Client: A glycine flanked by valines sits in a strand running through this site on peptidase S1 from Tistrella.

The target sequence is: MFVGGCLMLCPQALAADPEGARMAAPHFGTVQLTSGFVQDPYPVGVIGGGTVPAADFVAGCPGFLGGDRPDLVLDFQAGNRPLHLYAVAASDTALVVGFPDGSWRCADDGAAGDRNPALTIDAPASGRYAIWLAGVERRDLPVPGAVIVSEVEPYR

My starting nanobody is: QVQLQESGGGLVQPGGSLRLSCAASGSTVSNNPVGWYRQAPGKQREPVAISLNPGIIVYAEPVKGRFTISRDNAQNKVYLQMNSLKPEDTAVYYCWLVDALRERASWGQGTQVTVSS

The two are predicted to dock like this:
Amino acid sequence: MFVGGCLMLCPQALAADPEGARMAAPHFGTVQLTSGFVQDPYPVGVIGGGTVPAADFVAGCPGFLGGDRPDLVLDFQAGNRPLHLYAVAASDTALVVGFPDGSWRCADDGAAGDRNPALTIDAPASGRYAIWLAGVERRDLPVPGAVIVSEVEPYR
Amino acid sequence: QVQLQESGGGLVQPGGSLRLSCAASGSTVSNNPVGWYRQAPGKQREPVAISLNPGIIVYAEPVKGRFTISRDNAQNKVYLQMNSLKPEDTAVYYCWLVDALRERASWGQGTQVTVSS
Repeated sequence: MFVGGCLMLCPQALAADPEGARMAAPHFGTVQLTSGFVQDPYPVGVIGGGTVPAADFVAGCPGFLGGDRPDLVLDFQAGNRPLHLYAVAASDTALVVGFPDGSWRCADDGAAGDRNPALTIDAPASGRYAIWLAGVERRDLPVPGAVIVSEVEPYR
Repeated sequence: QVQLQESGGGLVQPGGSLRLSCAASGSTVSNNPVGWYRQAPGKQREPVAISLNPGIIVYAEPVKGRFTISRDNAQNKVYLQMNSLKPEDTAVYYCWLVDALRERASWGQGTQVTVSS
């Protein structure tokens, strides 16, 4: 825990603070799901995008996100199945996820931009997943879309 | 397979009203993000009104207070009530839906709204 690392007033001229953002209340809600959830796939609508480079959260991640809080939080009670997270939007995106153990992953739409961003977590931990839909086309462009949570095979 | 069909566009005087309708087939309105975009001549398509999950609606700033999005889950339709219309609202309006089952967004063909004196 790095709480003691900010012994004075926290800096006002702050670069991205991914750990602070990961723990902040989300813009578009917290979803509580337990493995085996009946509505599968489970869509959660968000407005993604923002002003902070996603690369500040995950090196090499394209796009821009809201750097002070997640678009969505998933409180997940895991079972024995893989967990799939997808992003669907009207424009190109990347999916940025902060995991319960404090690690981070980014998925983009591939080199040609011809697939939805998708993450498969083969052995998911139970806990809090902080999720952003980063807008790839330009900074500070609102990106309406959905994060889709699923335990079934992607795309039929 | 998902099809979205808009209707209700037309020519209207400034200050007038129109109600756009979007009928969905092959997907459901009730559980998916839905909304309206518009594209004015020479401009990029932009979001106008988006209905996210239940109880969360986002409007573009130029239309706040004048436009209202709503759903009819029983008839599988989305509406856009447009009041106090201005010439700058002139555009083709498109219905948009995220289909969670197919993991893709779908667009309607568009309906023309022209606000002219």

Consultant: Whatever I say about structures or binding comes from computation, with no measurement behind it. Numbering runs sequentially along each chain, without an antibody scheme. Each mutant is built on, and compared with, the best design so far, the incumbent.

Client: What happens with I50V in CDR2 and L101P in CDR3?

Consultant: That mutant ranks far lower. Val50 keeps the isoleucine's contacts with target Ile47 and Pro144, but where Leu101 rests against target Pro41, proline only grazes Pro41 and Tyr155. Proline may constrain the loop badly, though either swap could be responsible.

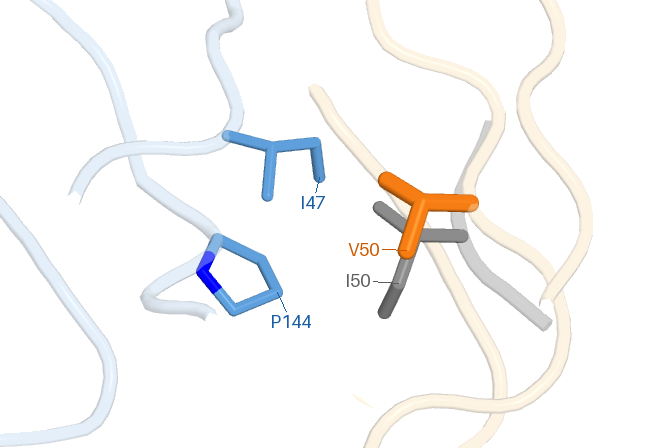
I50V is shown with the old side chain gray, the new one orange, and target Ile47 and Pro144 blue. Dashes in these pictures mark polar contacts in a single prediction; the text follows the consensus of the predictions, so the two can differ.

Client: And L52A in CDR2 with E103R in CDR3?

Consultant: The pair is computed to be favorable and gives a new incumbent. Leu52 spreads over target Phe28, Gly45, Val46 and Ile47, whereas Ala52 sits against Gly45 and forms a backbone-to-backbone hydrogen bond with it. A small side chain plausibly lets the main chains meet. Arg103 keeps the glutamate's contacts with target Tyr86, Tyr155 and Asn116, and its longer chain also reaches Val88 and Pro154. The pose shifts, and I can't divide the credit between the swaps.

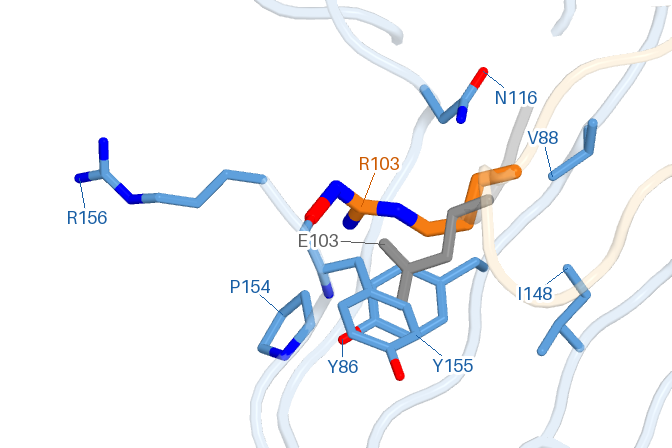
E103R appears among target Tyr86, Val88, Asn116, Pro154 and Tyr155.

Client: How about A100F and R103T, both in CDR3?

Consultant: Together they are computed to be strongly unfavorable. In the incumbent, Ala100 touches target Pro43 and Arg103 lies along target Tyr86 and Tyr155, but the mutant has no reliable placement. Phenylalanine may be too bulky, or threonine too short.

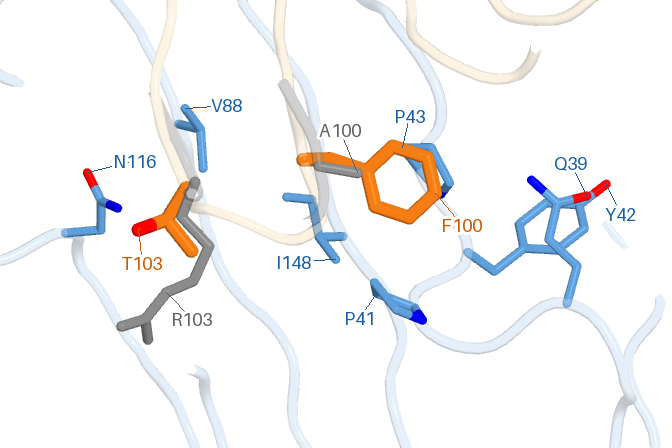
A100F and R103T are overlaid on the earlier pose near target Pro41, Pro43, Val88 and Asn116.

Client: What does L101D do alone?

Consultant: It ranks lower. This CDR3 residue trades nonpolar contact with target Pro41 for a backbone hydrogen bond to target Arg156, while binder Ile50 loses Phe28, Gly45 and Val46 on the target. The new bond apparently doesn't repay the lost packing, so leucine stays.

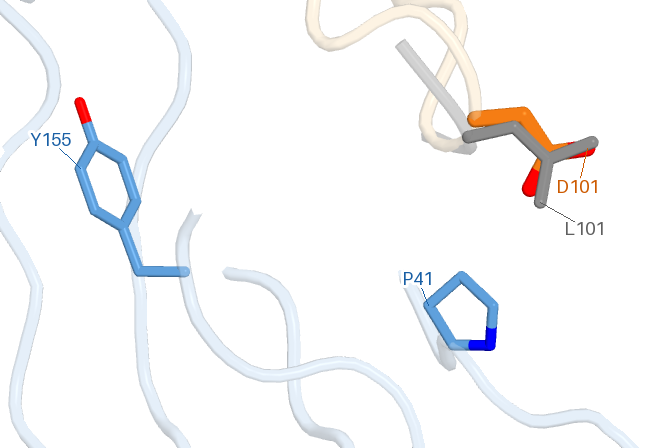
L101D is drawn with target Pro41 and Tyr155.

Client: Suppose CDR3 takes A100L and A105I.

Consultant: This mutant ranks higher, and both swaps carry forward. Leu100 extends the alanine's contact with target Pro43 to Pro41 and Ile148. Ile105 meets target Ala89 and Ala90 as alanine does, perhaps covering those small residues more fully. Some contacts disappear, including binder Leu101 against target Pro41, and this comparison alone can't say which swap helps.

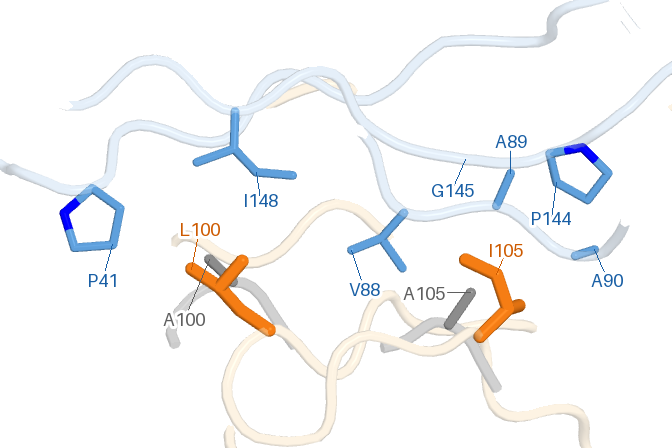
A100L and A105I appear with target Pro41, Ala89, Ala90 and Ile148.

Client: What about A52L in CDR2 with L100I in CDR3?

Consultant: They rank far below the incumbent. No trustworthy pose emerges, so the new contacts are unknown. Leucine could disturb the backbone bond between binder Ala52 and target Gly45. Isoleucine, which branches near its backbone, could fit worse than Leu100 beside target Pro41, Pro43 and Ile148.

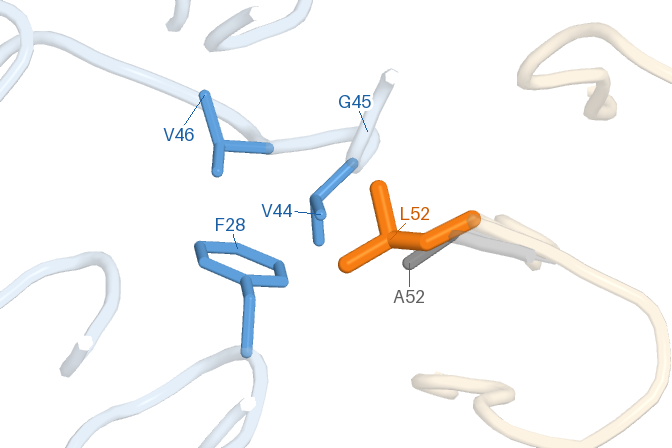
A52L is superimposed on the earlier pose beside target Phe28, Val44, Gly45 and Val46.

Client: And the neighbouring CDR3 swaps R104T and I105P?

Consultant: That combination is computed to be very unfavorable. Arg104 only brushes target Val88, while Ile105 lies against target Ala89 and Ala90. The mutant can't be placed with confidence. I suspect proline, which removes a backbone hydrogen bond donor and restricts the chain, but its effect isn't separated from the threonine's.

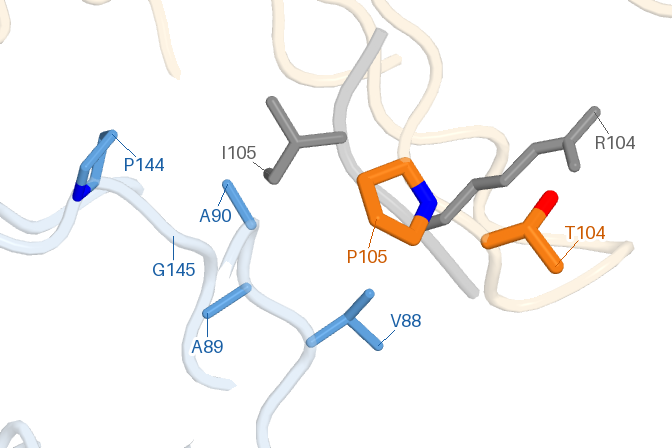
R104T and I105P are shown near target Val88, Ala89, Ala90 and Pro144.

Client: How does L101R fare?

Consultant: It ranks about level, and the incumbent stays. In this background neither leucine nor arginine holds a steady target contact, although binder Leu100 loses target Pro41. A CDR3 side chain left facing solvent would be expected to tolerate a charge.

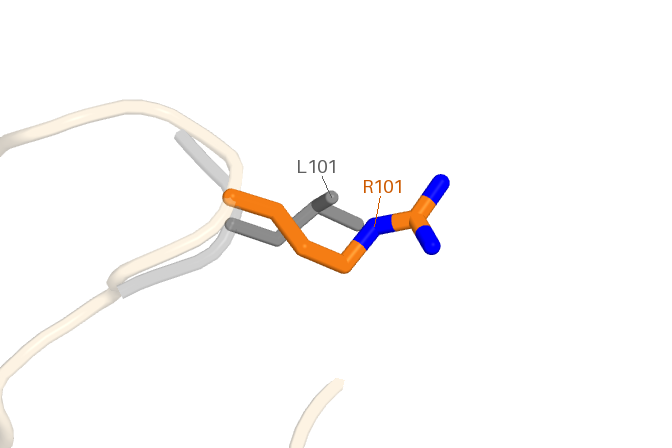
L101R is shown with no target residue near enough to draw.

Client: What about V98I, also in CDR3?

Consultant: The mutant ranks much lower. Val98 nestles against target Val88 and Ala146, whereas isoleucine meets Gly145 instead. Binder Trp107 gains target Ala90, but binder Pro33 loses target Val44 and Gly45, and binder Tyr37 loses target Ile47. The space seems so tight that an extra carbon disturbs packing well beyond it.

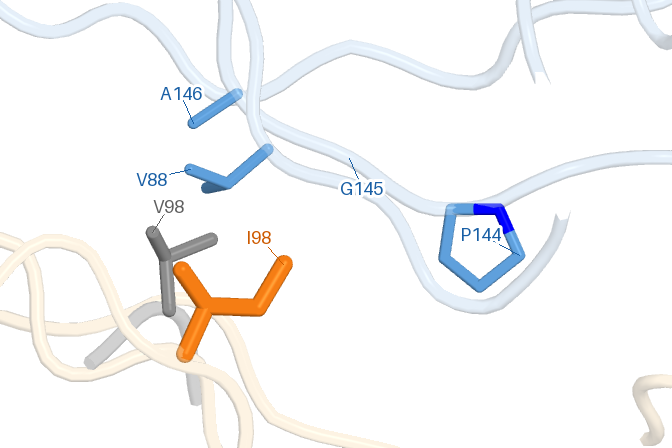
V98I is drawn against target Val88, Pro144, Gly145 and Ala146.

Client: And P54A in CDR2?

Consultant: The ranking is essentially unchanged, so the swap isn't kept. Pro54 has no lasting contact with the target, and alanine just skims target Tyr42. Binder Asn53 gains a hydrogen bond to the backbone of target Pro43, with no evident benefit. Position 54 looks peripheral.

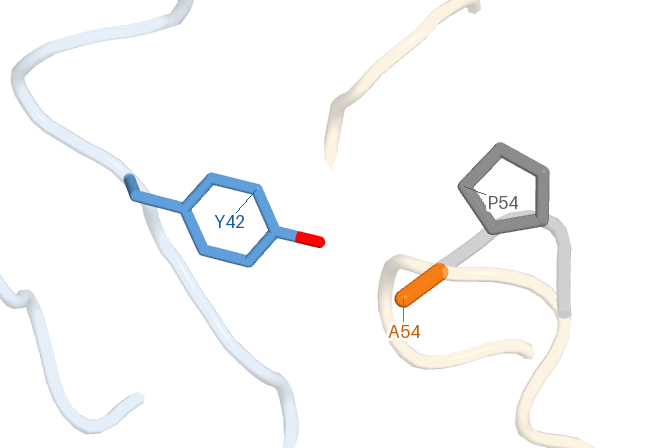
P54A appears beside target Tyr42, with the old binder overlaid on the new pose.

Client: What comes of A52Y in CDR2 plus L100S in CDR3?

Consultant: Those are computed to be highly unfavorable. Tyr52 covers target Gly45, Val46 and Ile47 and hydrogen bonds to the Val46 backbone, but the alanine's main-chain bond with Gly45 is gone. Ser100 keeps target Pro41 and Pro43 while losing Ile148. The pose shifts, and framework Gln44 loses its hydrogen bond to target Arg138. Tyrosine may be wedging the backbones apart, though serine could contribute to the drop.

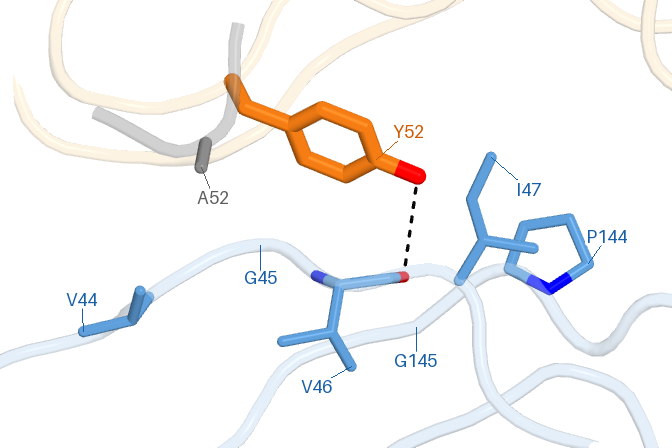
A52Y is shown with target Val44, Gly45, Val46 and Ile47.

Client: In CDR1, what does P33H do?

Consultant: It ranks far lower. Pro33 fits against the target strand at Pro43, Val44 and Gly45, and with histidine there is no dependable pose. A larger, polar ring probably can't occupy that close, nonpolar space.

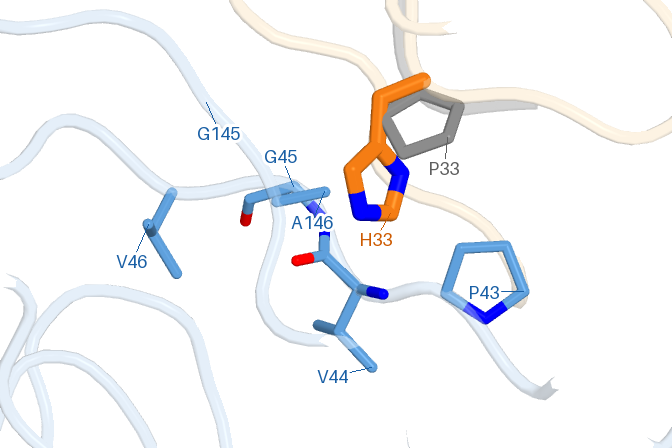
P33H is laid onto the earlier pose by target Pro43, Val44, Gly45 and Ala146.

Client: What happens with V98L in CDR3?

Consultant: Leucine there is computed to be strongly unfavorable. Val98 tucks against target Val88 and Ala146, but the mutant's placement is too uncertain to give contacts. Leucine and isoleucine branch differently, yet each adds a carbon and each ranks far lower, so I infer that size is the limit here.

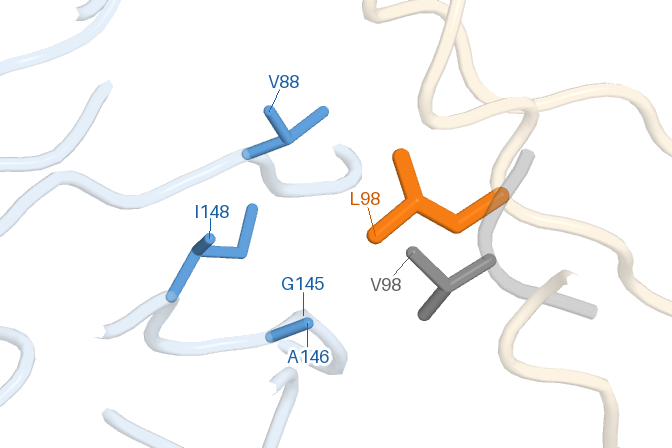
V98L is shown with target Val88, Gly145, Ala146 and Ile148.

Client: And I50A in CDR2?

Consultant: This swap is computed to be sharply unfavorable. Ile50 spans target Phe28, Gly45, Val46 and Ile47, and the mutant finds no convincing position. Alanine presumably leaves that hydrophobic patch uncovered. The earlier valine mutant fits a need for size here, although it also carries L101P.

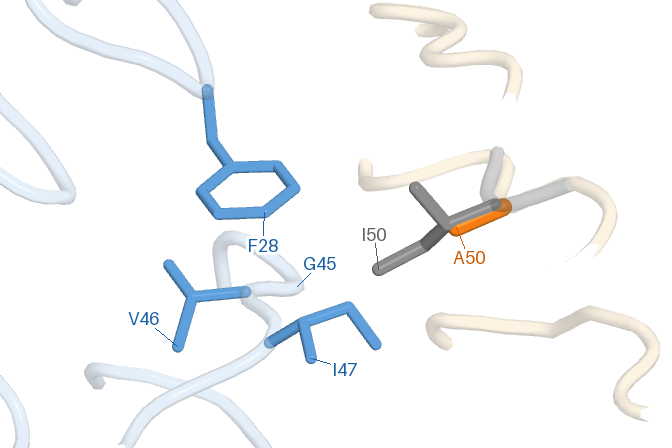
I50A is overlaid on the earlier pose with target Phe28, Gly45, Val46 and Ile47.

Client: How does P33E compare with the incumbent?

Consultant: It ranks a long way below. The proline's packing along target Pro43 to Gly45 gives way to a hydrogen bond with the backbone of target Gly145, and the nanobody adopts a different pose. As with histidine, I infer that a larger, polar side chain doesn't suit this CDR1 position.

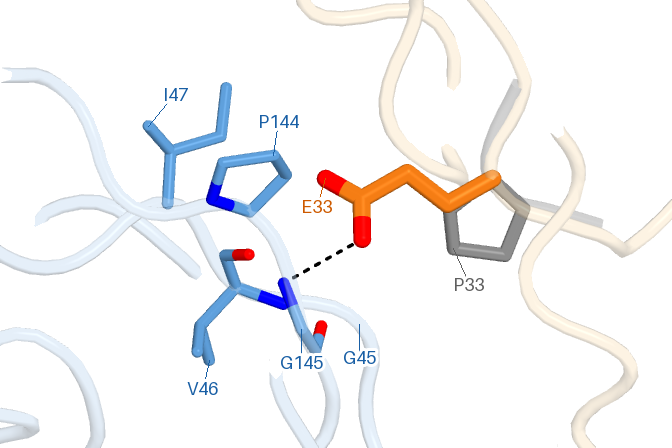
P33E appears near target Gly45, Val46, Pro144 and Gly145, with the old binder overlaid on the new pose.

Client: What about L100A in CDR3?

Consultant: The mutant ranks higher and becomes the incumbent. Alanine keeps target Pro43 and gives up the leucine's contacts with Pro41 and Ile148. Elsewhere, binder Asn31 gains a backbone hydrogen bond to target Gln39, binder Gln44 meets target Leu141, and binder Val98 regains target Gly145. The smaller residue may let the rest of the interface settle closer. Since this undoes A100L while keeping A105I, the earlier gain from that pair points to Ile105.

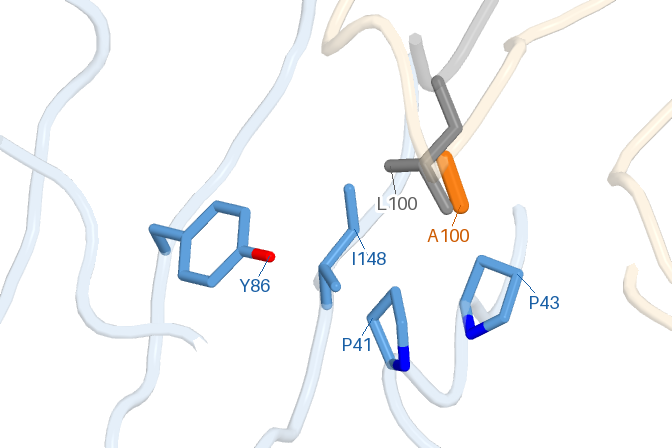
L100A is drawn with target Pro41, Pro43, Tyr86 and Ile148.

Client: Which design is best overall?

Consultant: That last mutant, which differs from the start by L52A, E103R and A105I. It ranks far higher than the starting nanobody, and its interface is predicted with confidence.

Its sequence is: QVQLQESGGGLVQPGGSLRLSCAASGSTVSNNPVGWYRQAPGKQREPVAISANPGIIVYAEPVKGRFTISRDNAQNKVYLQMNSLKPEDTAVYYCWLVDALRRRISWGQGTQVTVSS

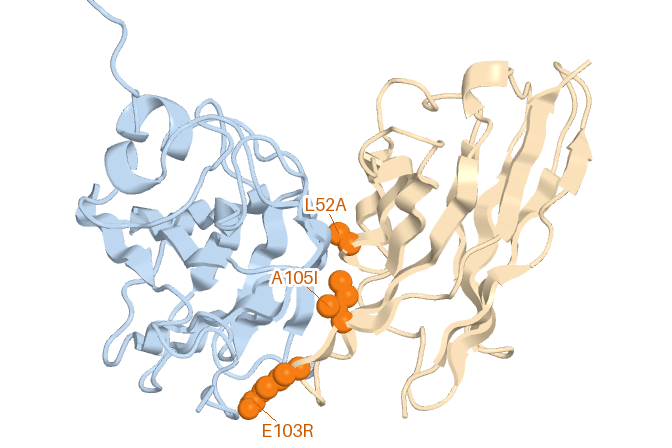
The whole final complex is shown with the target pale blue, the binder pale orange, and the side chains changed by L52A, E103R and A105I as orange spheres.

Client: So what does this target want from a binder?

Consultant: The predictions favor a close, mostly nonpolar fit. Along the target strand around Gly45, they favor compact Pro33, a hydrophobic side chain as large as Ile50, and small Ala52 with its backbone hydrogen bond. In CDR3 they favor Val98 against target Val88 and Ala146, small Ala100 beside target Pro43, and bulkier Ile105 over target Ala89 and Ala90. Long Arg103 lies along target Tyr86 and Tyr155 and, in the final model, forms a salt bridge with target Glu153, though its benefit is never separated from that of Ala52. Framework Tyr37 and Trp107 add packing on target Pro144.

The models argue against larger polar residues at binder position 33, shrinking 50, enlarging 98, and aspartate at 101. Bulk at 52 and proline at 101 or 105 also look risky, but that evidence comes from paired swaps. Alanine at 54 and arginine at 101 make little difference in the background tried. Above all, avoid buying an extra local contact at the cost of the surrounding fit.